# Antibody substitutions against a GNAT-family acetyltransferase

An arginine in a loop just ahead of a helix was the most distinctive residue of the site on this target, a GNAT-family acetyltransferase from Hyphomicrobiales. The binder was an antibody Fv. None of the designs was made or assayed, and all structures and binding outcomes were computed.

Target: MLLSLPKLGAWEQKMTVSIRRAEETDTETLLPLFLEMQHHYEGAAAIDAETARPRLLAALKPQPGRAILGAFEDEALGLACLYELFPGPDMHPAWLLKELYVAASARGRRIGEALLREAARLALAEGGARLDLTTAGDNEAAQRFYARVGMTPIAKVYYRSEGAALLDLAEDRG

Starting design: VH: EVQLQQSGPELVKPGASVKMSCKASGYTFTYYYMNWVKQSHGKSLEWIGRIDPKDGDTFYNQKFKGKATLTVDKSSRTAHMELRSLTSADSALYFCVRSEVDIGPEYFYWGQGTTVTVSS VL: DILLTQSPAILSVSPGERVSFSCRASQSVIKYLHWYQQRTNGSPRLVIKYATTLESGIPSRFSGSGSGTDFTLSINSVESEDIADYYCQQFMSEVVTFGGGTKLEIK

The predicted pose of the binder on its target:
């Protein structure tokens, strides 16, 4: 039982950011950060707090193959959304990091690095053989960050069907 | 607001060592890499290496392994570079340069430079 | 290491002229390339980030273009304050490298 963990120095004892799996009781703490993220991507089309709250609460219920990580102080400073995929290599699970978001007020504090490392730890602890993610082709900062931490870009095309096209695709053509 | 204040000029003899400093202010020292860059007489720029102030992890340009040693003092927010076994080829202007670790835009913030002159 | 070759070594132009600085990489750096201006006795100052994006506070007469292996910095109407050395820097790999520089002179 002699696992050697690095000791925290006196300086590090003043850092109180907690990186952990979020639970239902974290809904109100995480909600502002999810709304910030929604506004960042959707602008004026972003949904409001009353619409988002029940959806976030549902997403935080315990469920196999799903995890939301939070970086917490008095408020939520960052989040990561993870999903288990099957099959992964040799029919082991793979994990997908769907979202990695750091509050605008908390950028430059290594919170993104900490969340990604915790996501990797979670994937390994859950038997995952691989951690996958996607980022926009024009998001050079994110691509550089992932390369810096040793992730390898792969050649895949992501396809989407939604709205009327999804309804049409689902139709039975008799 | 971000400032990197480097130590003053050094006049040293061949074979000696020199240690220069880079004091950081205006940001949290342990949140960013500290890099060092050599600018030679012909104005060429060469990256020496970087250190992570959080844990002291270093990565060196192969050309400078054995020549340069990077360290940090977290309590004084100061990065150091020691150059050993000095020759006239080591006479140059040396910059400390802060770079990004985390997800976000990469900015490189430069100190004012420290001149090292190696003469017999 | 990724070699960056800058040309020419010296550009000598009259005020108001357009100039272009060339930087070629020995292998693709995608857009992970910055352009710097260094005036006499100064530190390098970021001018263009990620090959094409003008840095805040830099005059709009400066622009950058290119991706992959061939990159260009341009000044569309040179002013006397633009007298400096100009460097490209790649940060595609863990080993950062710089071009040899191009000196801008005003006749």
């Amino acid at each position: 039982m002699l696992l050697s963990l690095p000791k925290l120095g006196a300086w590090e004892q003043k850092m109180t950011v907690s990186i952990r799996r979020a639970e239902e009781t974290d809904t109100e703490t995480l909600l502002p950060l999810f709304l910030e993220m929604q506004h960042h991507y959707e602008g004026a089309a972003a949904i409001d707090a009353e619409t988002a709250r029940p959806r976030l609460l549902a997403a935080l219920k315990p469920q196999p193959g799903r995890a939301i990580l939070g970086a917490f102080e008095d408020e939520a400073l960052g989040l990561a959304c993870l999903y288990e995929l099957f099959p992964g290599p040799d029919m082991h699970p793979a994990w997908l990091l769907k979202e990695l978001y750091v509050a605008a007020s908390a950028r430059g504090r290594r919170i993104g690095e900490a969340l990604l490392r915790e996501a990797a730890r979670l994937a390994l602890a859950e038997g995952g053989a691989r951690l996958d993610l996607t980022t926009a082709g024009d998001n050079e900062a994110a691509q550089r960050f992932y390369a810096r931490v040793g992730m390898t870009p792969i050649a895949k095309v992501y396809y989407r069907s939604e709205g009327a096209a999804l309804l049409d695709l689902a139709e039975d053509r008799g | 607001e971000v400032q990197l204040q480097q130590s003053g000029p050094e006049l040293v003899k061949p074979g000696a060592s020199v240690k220069m400093s880079c004091k950081a202010s205006g940001y949290t020292f342990t949140y960013y890499y500290m890099n060092w860059v050599k600018q030679s007489h012909g104005k060429s720029l060469e990256w020496i290496g970087r250190i992570d102030p959080k844990d002291g992890d270093t990565f060196y340009n192969q050309k400078f392994k054995g020549k340069a040693t990077l360290t940090v003092d977290k309590s004084s927010r100061t990065a150091h570079m020691e150059l050993r076994s000095l020759t006239s080829a080591d006479s140059a202007l040396y910059f400390c340069v802060r770079s990004e670790v985390d997800i976000g835009p990469e900015y490189f913030y430069w100190g004012q430079g420290t001149t090292v002159t190696v003469s017999s | 290491d990724i070699l960056l070759t800058q040309s020419p070594a010296i550009l000598s132009v009259s005020p108001g002229e357009r100039v272009s600085f060339s930087c070629r990489a020995s292998q693709s750096v995608i857009k992970y390339l910055h352009w710097y201006q260094q005036r006499t006795n100064g530190s390098p100052r970021l001018v263009i980030k990620y090959a094409t994006t003008l840095e805040s506070g830099i005059p709009s007469r400066f622009s950058g273009s290119g991706s992959g292996t061939d990159f260009t910095l341009s000044i569309n109407s040179v002013e006397s304050e633009d007298i400096a050395d100009y460097y490209c820097q790649q940060f595609m790999s863990e080993v950062v490298t710089f071009g040899g520089g191009t000196k801008l002179e005003i006749k």

Binder residues carry the prefix H: (heavy) or L: (light), target residues carry none, and numbering is sequential along each chain.

In the starting model, the loop arginine, Arg110, lay among all three heavy-chain CDRs and formed a salt bridge with H:Asp52. A second helix presented Glu140, Arg144, Phe145 and Arg148 to CDR-H3 and the light chain. Each step was built on the best design so far and compared with it.

## Step 1: H:E100A

The H:E100A substitution in CDR-H3 was predicted to spare affinity for the target. H:Glu100 had only grazed Arg148, and alanine did the same, which suggested that this carboxylate contributed little. The starting design was retained.

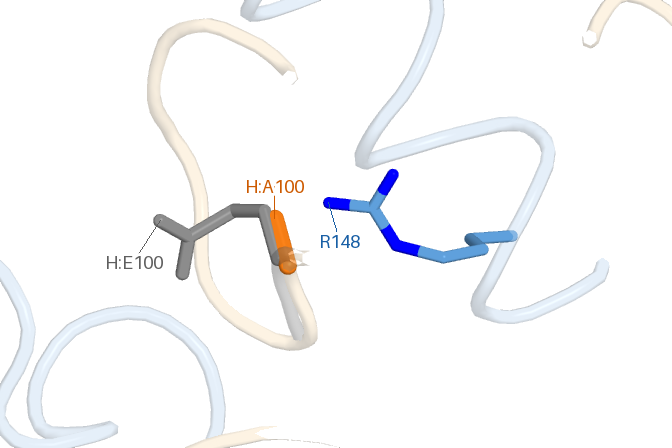
H:E100A is shown beside Arg148, with the old side chain in gray, the new one in orange and target residues in blue. In every panel, a dashed line is a polar contact in that particular model; a bond that most other predictions lack is treated as absent in the text.

## Step 2: H:E106Y, L:F91A and L:S93M

Against the target, this variant was predicted to perform worse than the best design so far, and it was not kept. In CDR-H3, H:Glu106 had formed salt bridges with Arg144 and Arg148. In CDR-L3, L:Phe91 had rested against Arg144, while L:Ser93 only brushed it. The variant could not be placed reliably. Losing both a counter-charge and a nonpolar surface near Arg144 was a plausible cause, but the effects were not separable.

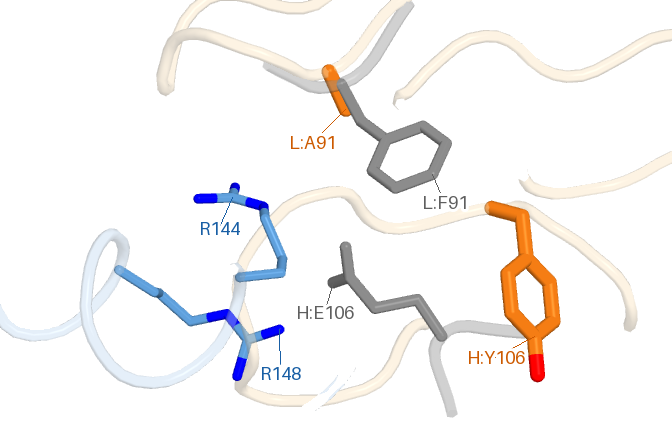
H:E106Y and L:F91A are overlaid on the earlier pose with Arg144 and Arg148.

## Step 3: H:T30R, H:Y32T and L:Y50M

After these substitutions, the binder showed a predicted loss in affinity, and they were discarded. In CDR-H1, H:Thr30 had made a backbone hydrogen bond to Arg110 and H:Tyr32 had skimmed Gly108. L:Tyr50 of CDR-L2 had lain against Glu140. No dependable pose emerged. A new arginine may have repelled Arg110, although either tyrosine replacement could also have mattered.

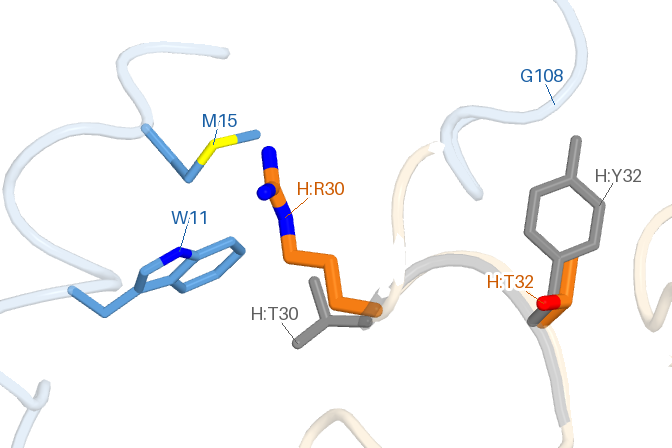
H:T30R and H:Y32T are overlaid on the earlier pose with Trp11, Met15 and Gly108.

## Step 4: L:F91V

The complex with the L:F91V variant was predicted to be less tight than that of the best design so far. L:Phe91 had met Arg144 through both side-chain packing and a backbone hydrogen bond, and with valine the binding mode became uncertain. A short, β-branched side chain probably could not cover the arginine as well. The substitution was dropped.

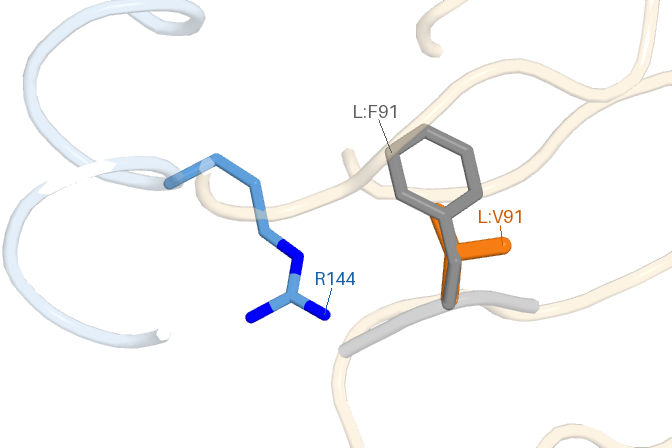
L:F91V is overlaid on the earlier pose with Arg144.

## Step 5: L:Y32L

The L:Y32L substitution in CDR-L1 boosted predicted affinity. Tyrosine had packed against Arg144, whereas leucine also reached Glu140, one helical turn away. The smaller aliphatic side chain may have fitted better between the nonpolar stems of these charged residues. Although L:Lys31 lost its salt bridge to Glu140, the variant became the best design so far.

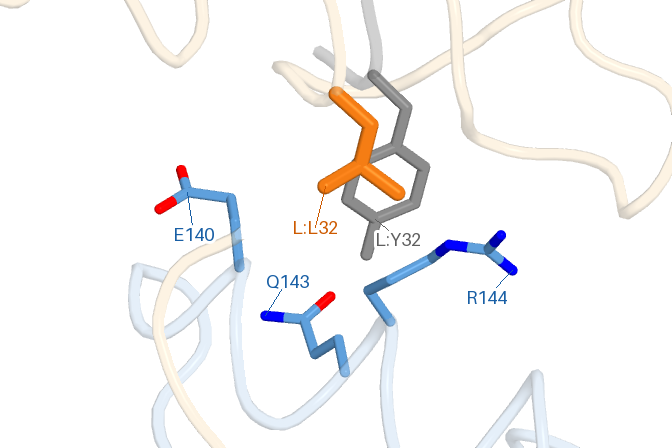
L:Y32L is shown with Glu140, Gln143 and Arg144.

## Step 6: L:I30Y

The L:I30Y variant performed worse in the prediction than the best design so far and was set aside. This CDR-L1 position exchanged a marginal contact with Gln143 for an equally marginal one with Pro153. The ring gained no substantial packing, but the contacts did not explain the loss.

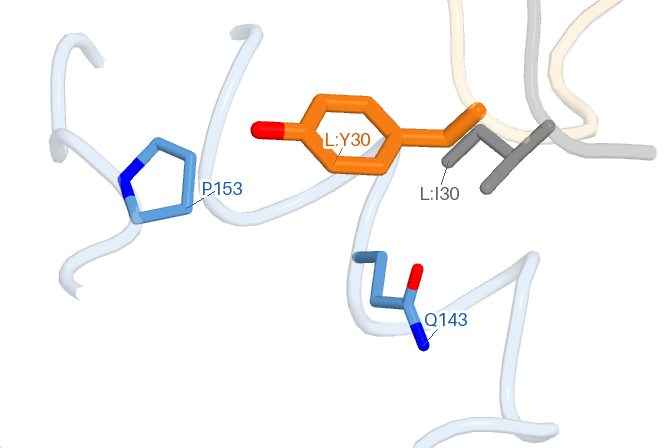
L:I30Y is shown with Gln143 and Pro153.

## Step 7: H:Y33I, H:G104R and H:E106R

After these substitutions, a large loss in affinity was predicted, and none was retained. H:Tyr33 of CDR-H1 had leaned on Arg148. In CDR-H3, H:Gly104 lay at the edge of Ala141, and H:Glu106 had only slight contact with Arg148 in this background. The variant had no well-defined pose. Two arginines introduced near an arginine-rich helix may have been repelled, though losing the ring or the glycine's flexibility could also have contributed.

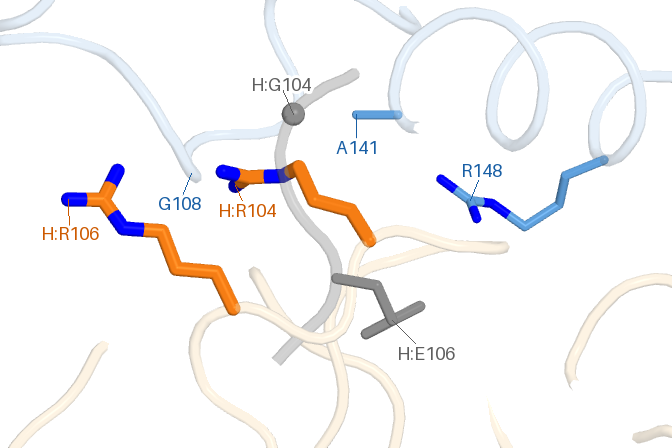
H:G104R and H:E106R are overlaid on the earlier pose with Gly108, Ala141 and Arg148.

## Step 8: H:Y31R

The complex with the H:Y31R variant was modelled as far less tight than that of the best design so far. H:Tyr31 of CDR-H1 had lain against Arg109 and Arg110, neighbors well suited to an aromatic ring. Arginine put a positive charge beside both, which probably explained why no reliable pose was found. Tyrosine was kept.

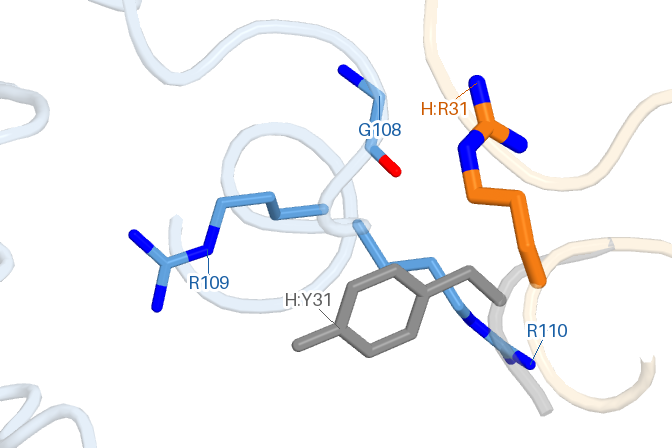
H:Y31R is shown with Gly108, Arg109 and Arg110.

## Step 9: L:F91L

The L:F91L substitution was predicted to boost affinity. Leucine preserved both the packing and the backbone hydrogen bond with Arg144. Elsewhere, H:Glu100 settled against Arg148, H:Val101 reached Glu113, and L:Lys31 traded packing against Glu140 for its former salt bridge. Leucine is longer than valine and less bulky than phenylalanine, so it may have covered Arg144 while letting the interface close. This became the best design so far.

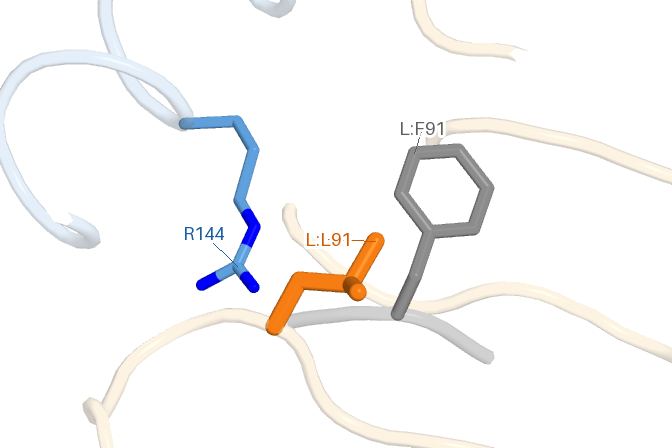
L:F91L is shown with Arg144.

## Step 10: H:E100A, H:V101T and L:V96L

Against the target, this variant was predicted to outperform the best design so far, and all three substitutions were carried forward. In CDR-H3, H:Thr101 added a hydrogen bond to Arg110 and kept valine's packing there and its backbone bond to Arg148, but no longer packed against Glu113. H:Ala100 gave up packing against Arg148 while keeping its own backbone bond. L:Leu96 of CDR-L3 just reached Arg144, where valine had made no steady contact, and L:Tyr50 lost contact with Ala141. The threonine hydroxyl offered a plausible explanation, but its contribution was not isolated.

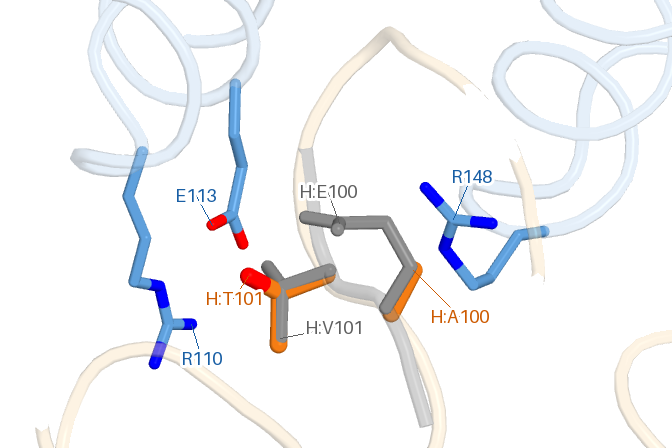
H:V101T and H:E100A are shown with Arg110, Glu113 and Arg148.

## Step 11: H:E106Q

After H:E106Q, the binder showed a large predicted loss in affinity, so glutamate was retained. In the preceding design, H:Glu106 had bridged Arg144 and Arg148. Glutamine packed against Ala141 and Arg144 and hydrogen-bonded to Arg148, but could form neither salt bridge. H:Asp102 also lost its backbone bond to Arg148 and H:Ile103 its contact with Ala142, while L:Tyr50 regained Ala141. Because the two side chains are similar in shape, the result pointed to a need for negative charge.

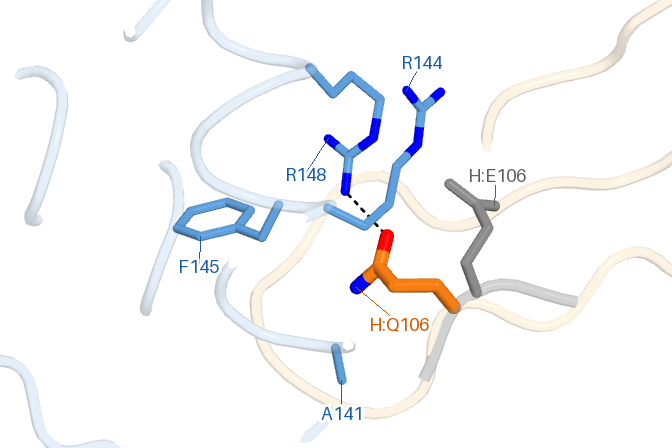
H:E106Q is shown with Ala141, Arg144, Phe145 and Arg148.

## Step 12: H:D102Q, H:P105W and L:L32Q

The complex with this variant was predicted to be much weaker, and the variant was rejected. H:Asp102 of CDR-H3 had hydrogen-bonded to the backbone of Arg110, Ile111, Gly112 and Glu113, at the start of a helix, where exposed amides suit a carboxylate. H:Pro105 had grazed Ala141, and L:Leu32 had contacted Glu140, Gln143 and Arg144. The new pose was unresolved. Disrupted helix capping, crowding by tryptophan and lost nonpolar packing were all possible causes.

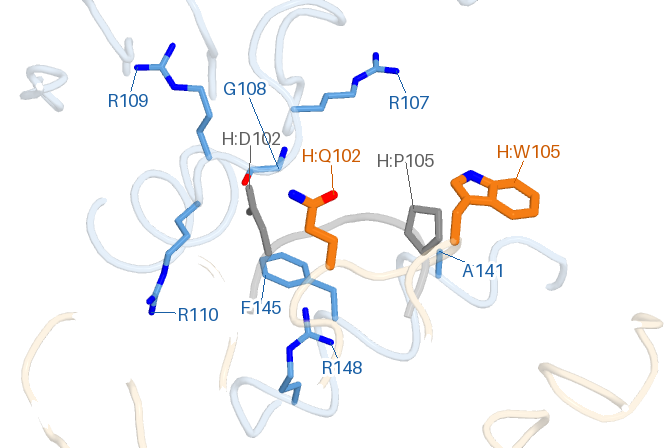
H:D102Q and H:P105W are overlaid on the earlier pose with target residues including Arg110, Ala141, Phe145 and Arg148.

## Step 13: L:L91S

The L:L91S substitution severely compromised predicted affinity and was not adopted. Leucine had covered Arg144 and bonded to it through the backbone, whereas the serine variant could not be placed with confidence. Together with the valine result, this suggested that the position needed a nonpolar side chain of sufficient reach.

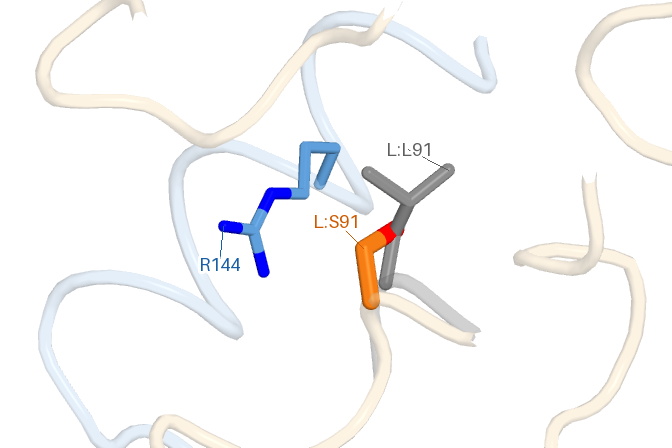
L:L91S is overlaid on the earlier pose with Arg144.

## Step 14: L:L96M

The L:L96M variant was predicted to perform about on par with the best design so far. Leucine's faint contact with Arg144 disappeared, as did the packing of H:Tyr33 against Arg148. Neither appeared to contribute much, and leucine stayed.

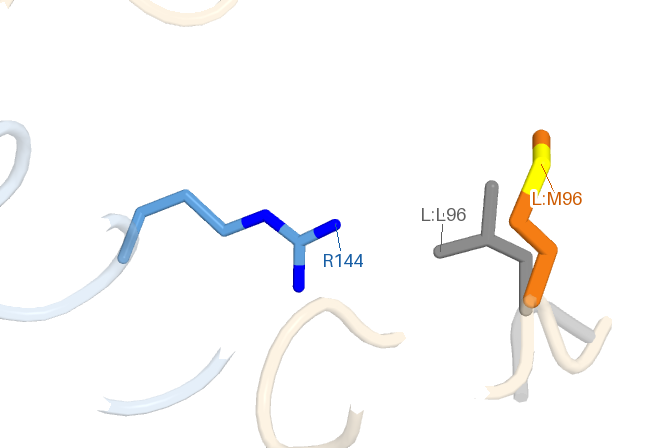
L:L96M is shown with Arg144.

## Step 15: H:T101W

After H:T101W, computed affinity fell far below that of the best design so far. Threonine had fitted between Arg110 and Arg148, hydrogen-bonding to both, and tryptophan left no credible pose. Since valine had also been accommodated, excess bulk was a likelier cause than loss of the hydroxyl alone. Threonine was retained.

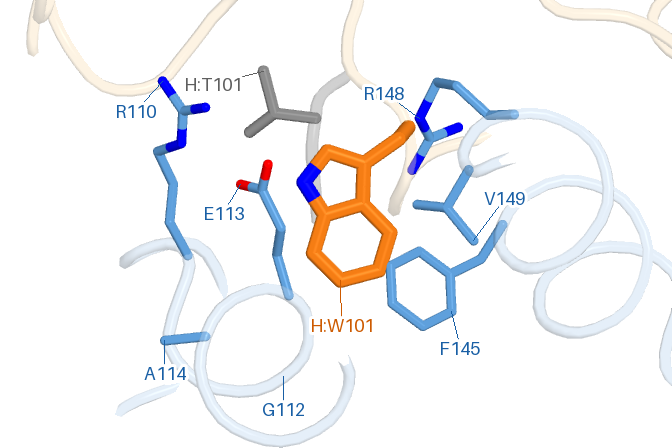
H:T101W is overlaid on the earlier pose with target residues including Arg110, Glu113, Phe145 and Arg148.

## Step 16: H:I103S, H:E106M and L:Y50M

The complex with this variant was expected to be far less tight, and the substitutions were discarded. H:Ile103 of CDR-H3 had filled a nonpolar patch at Ala142 and Phe145, H:Glu106 had paired with Arg144 and Arg148, and L:Tyr50 had rested against Glu140. No pose could be trusted. Given the H:E106Q result, charge removal might have sufficed, so the cost of the other two substitutions remained unknown.

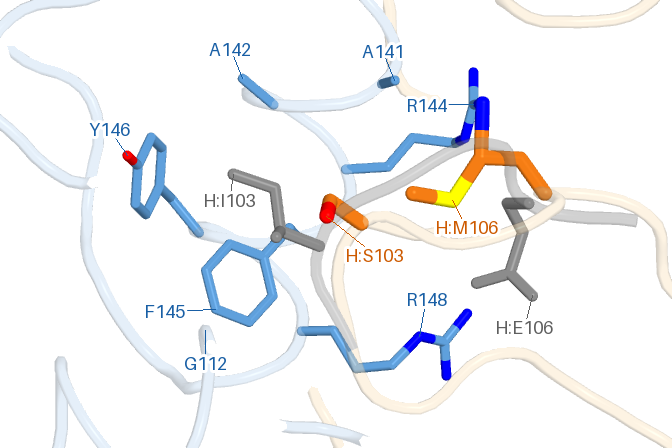
H:I103S and H:E106M are shown with target residues including Ala142, Arg144, Phe145 and Arg148.

## Final design

The best design overall came from step 10 and carried H:E100A, H:V101T, L:Y32L, L:F91L and L:V96L. It was predicted to bind far better than the starting design, with moderate confidence in the modelled interface.

Final design: VH: EVQLQQSGPELVKPGASVKMSCKASGYTFTYYYMNWVKQSHGKSLEWIGRIDPKDGDTFYNQKFKGKATLTVDKSSRTAHMELRSLTSADSALYFCVRSATDIGPEYFYWGQGTTVTVSS VL: DILLTQSPAILSVSPGERVSFSCRASQSVIKLLHWYQQRTNGSPRLVIKYATTLESGIPSRFSGSGSGTDFTLSINSVESEDIADYYCQQLMSEVLTFGGGTKLEIK

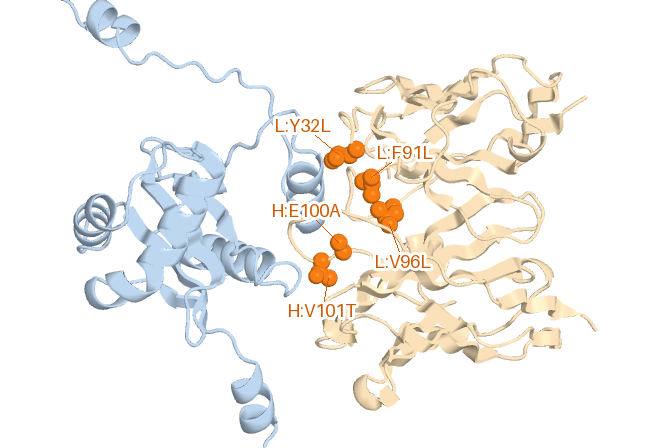
The whole final complex is shown with the target in pale blue, the binder in pale orange and side chains that differ from the start as orange spheres.

## What the target wants from a binder

The predictions favored acidic and nonpolar partners for the target's arginines. The clearest preferences were for a negative charge at H:106, between Arg144 and Arg148, and for leucine at L:32 and L:91, against the helix bearing Glu140 and Arg144. Around Arg110, they favored tyrosine at H:31 and a compact residue at H:101, where threonine could add a hydrogen bond.

The best model also featured H:Asp52 paired with Arg110, H:Asp102 capping the adjacent helix and H:Ile103 against Ala142 and Phe145, although none was changed on its own. H:100 and L:96 tolerated the alternatives tried. The predictions disfavored added positive charge near the arginines, neutralization of H:Glu106, a large ring at H:101, tyrosine at L:30, and short or polar side chains at L:91.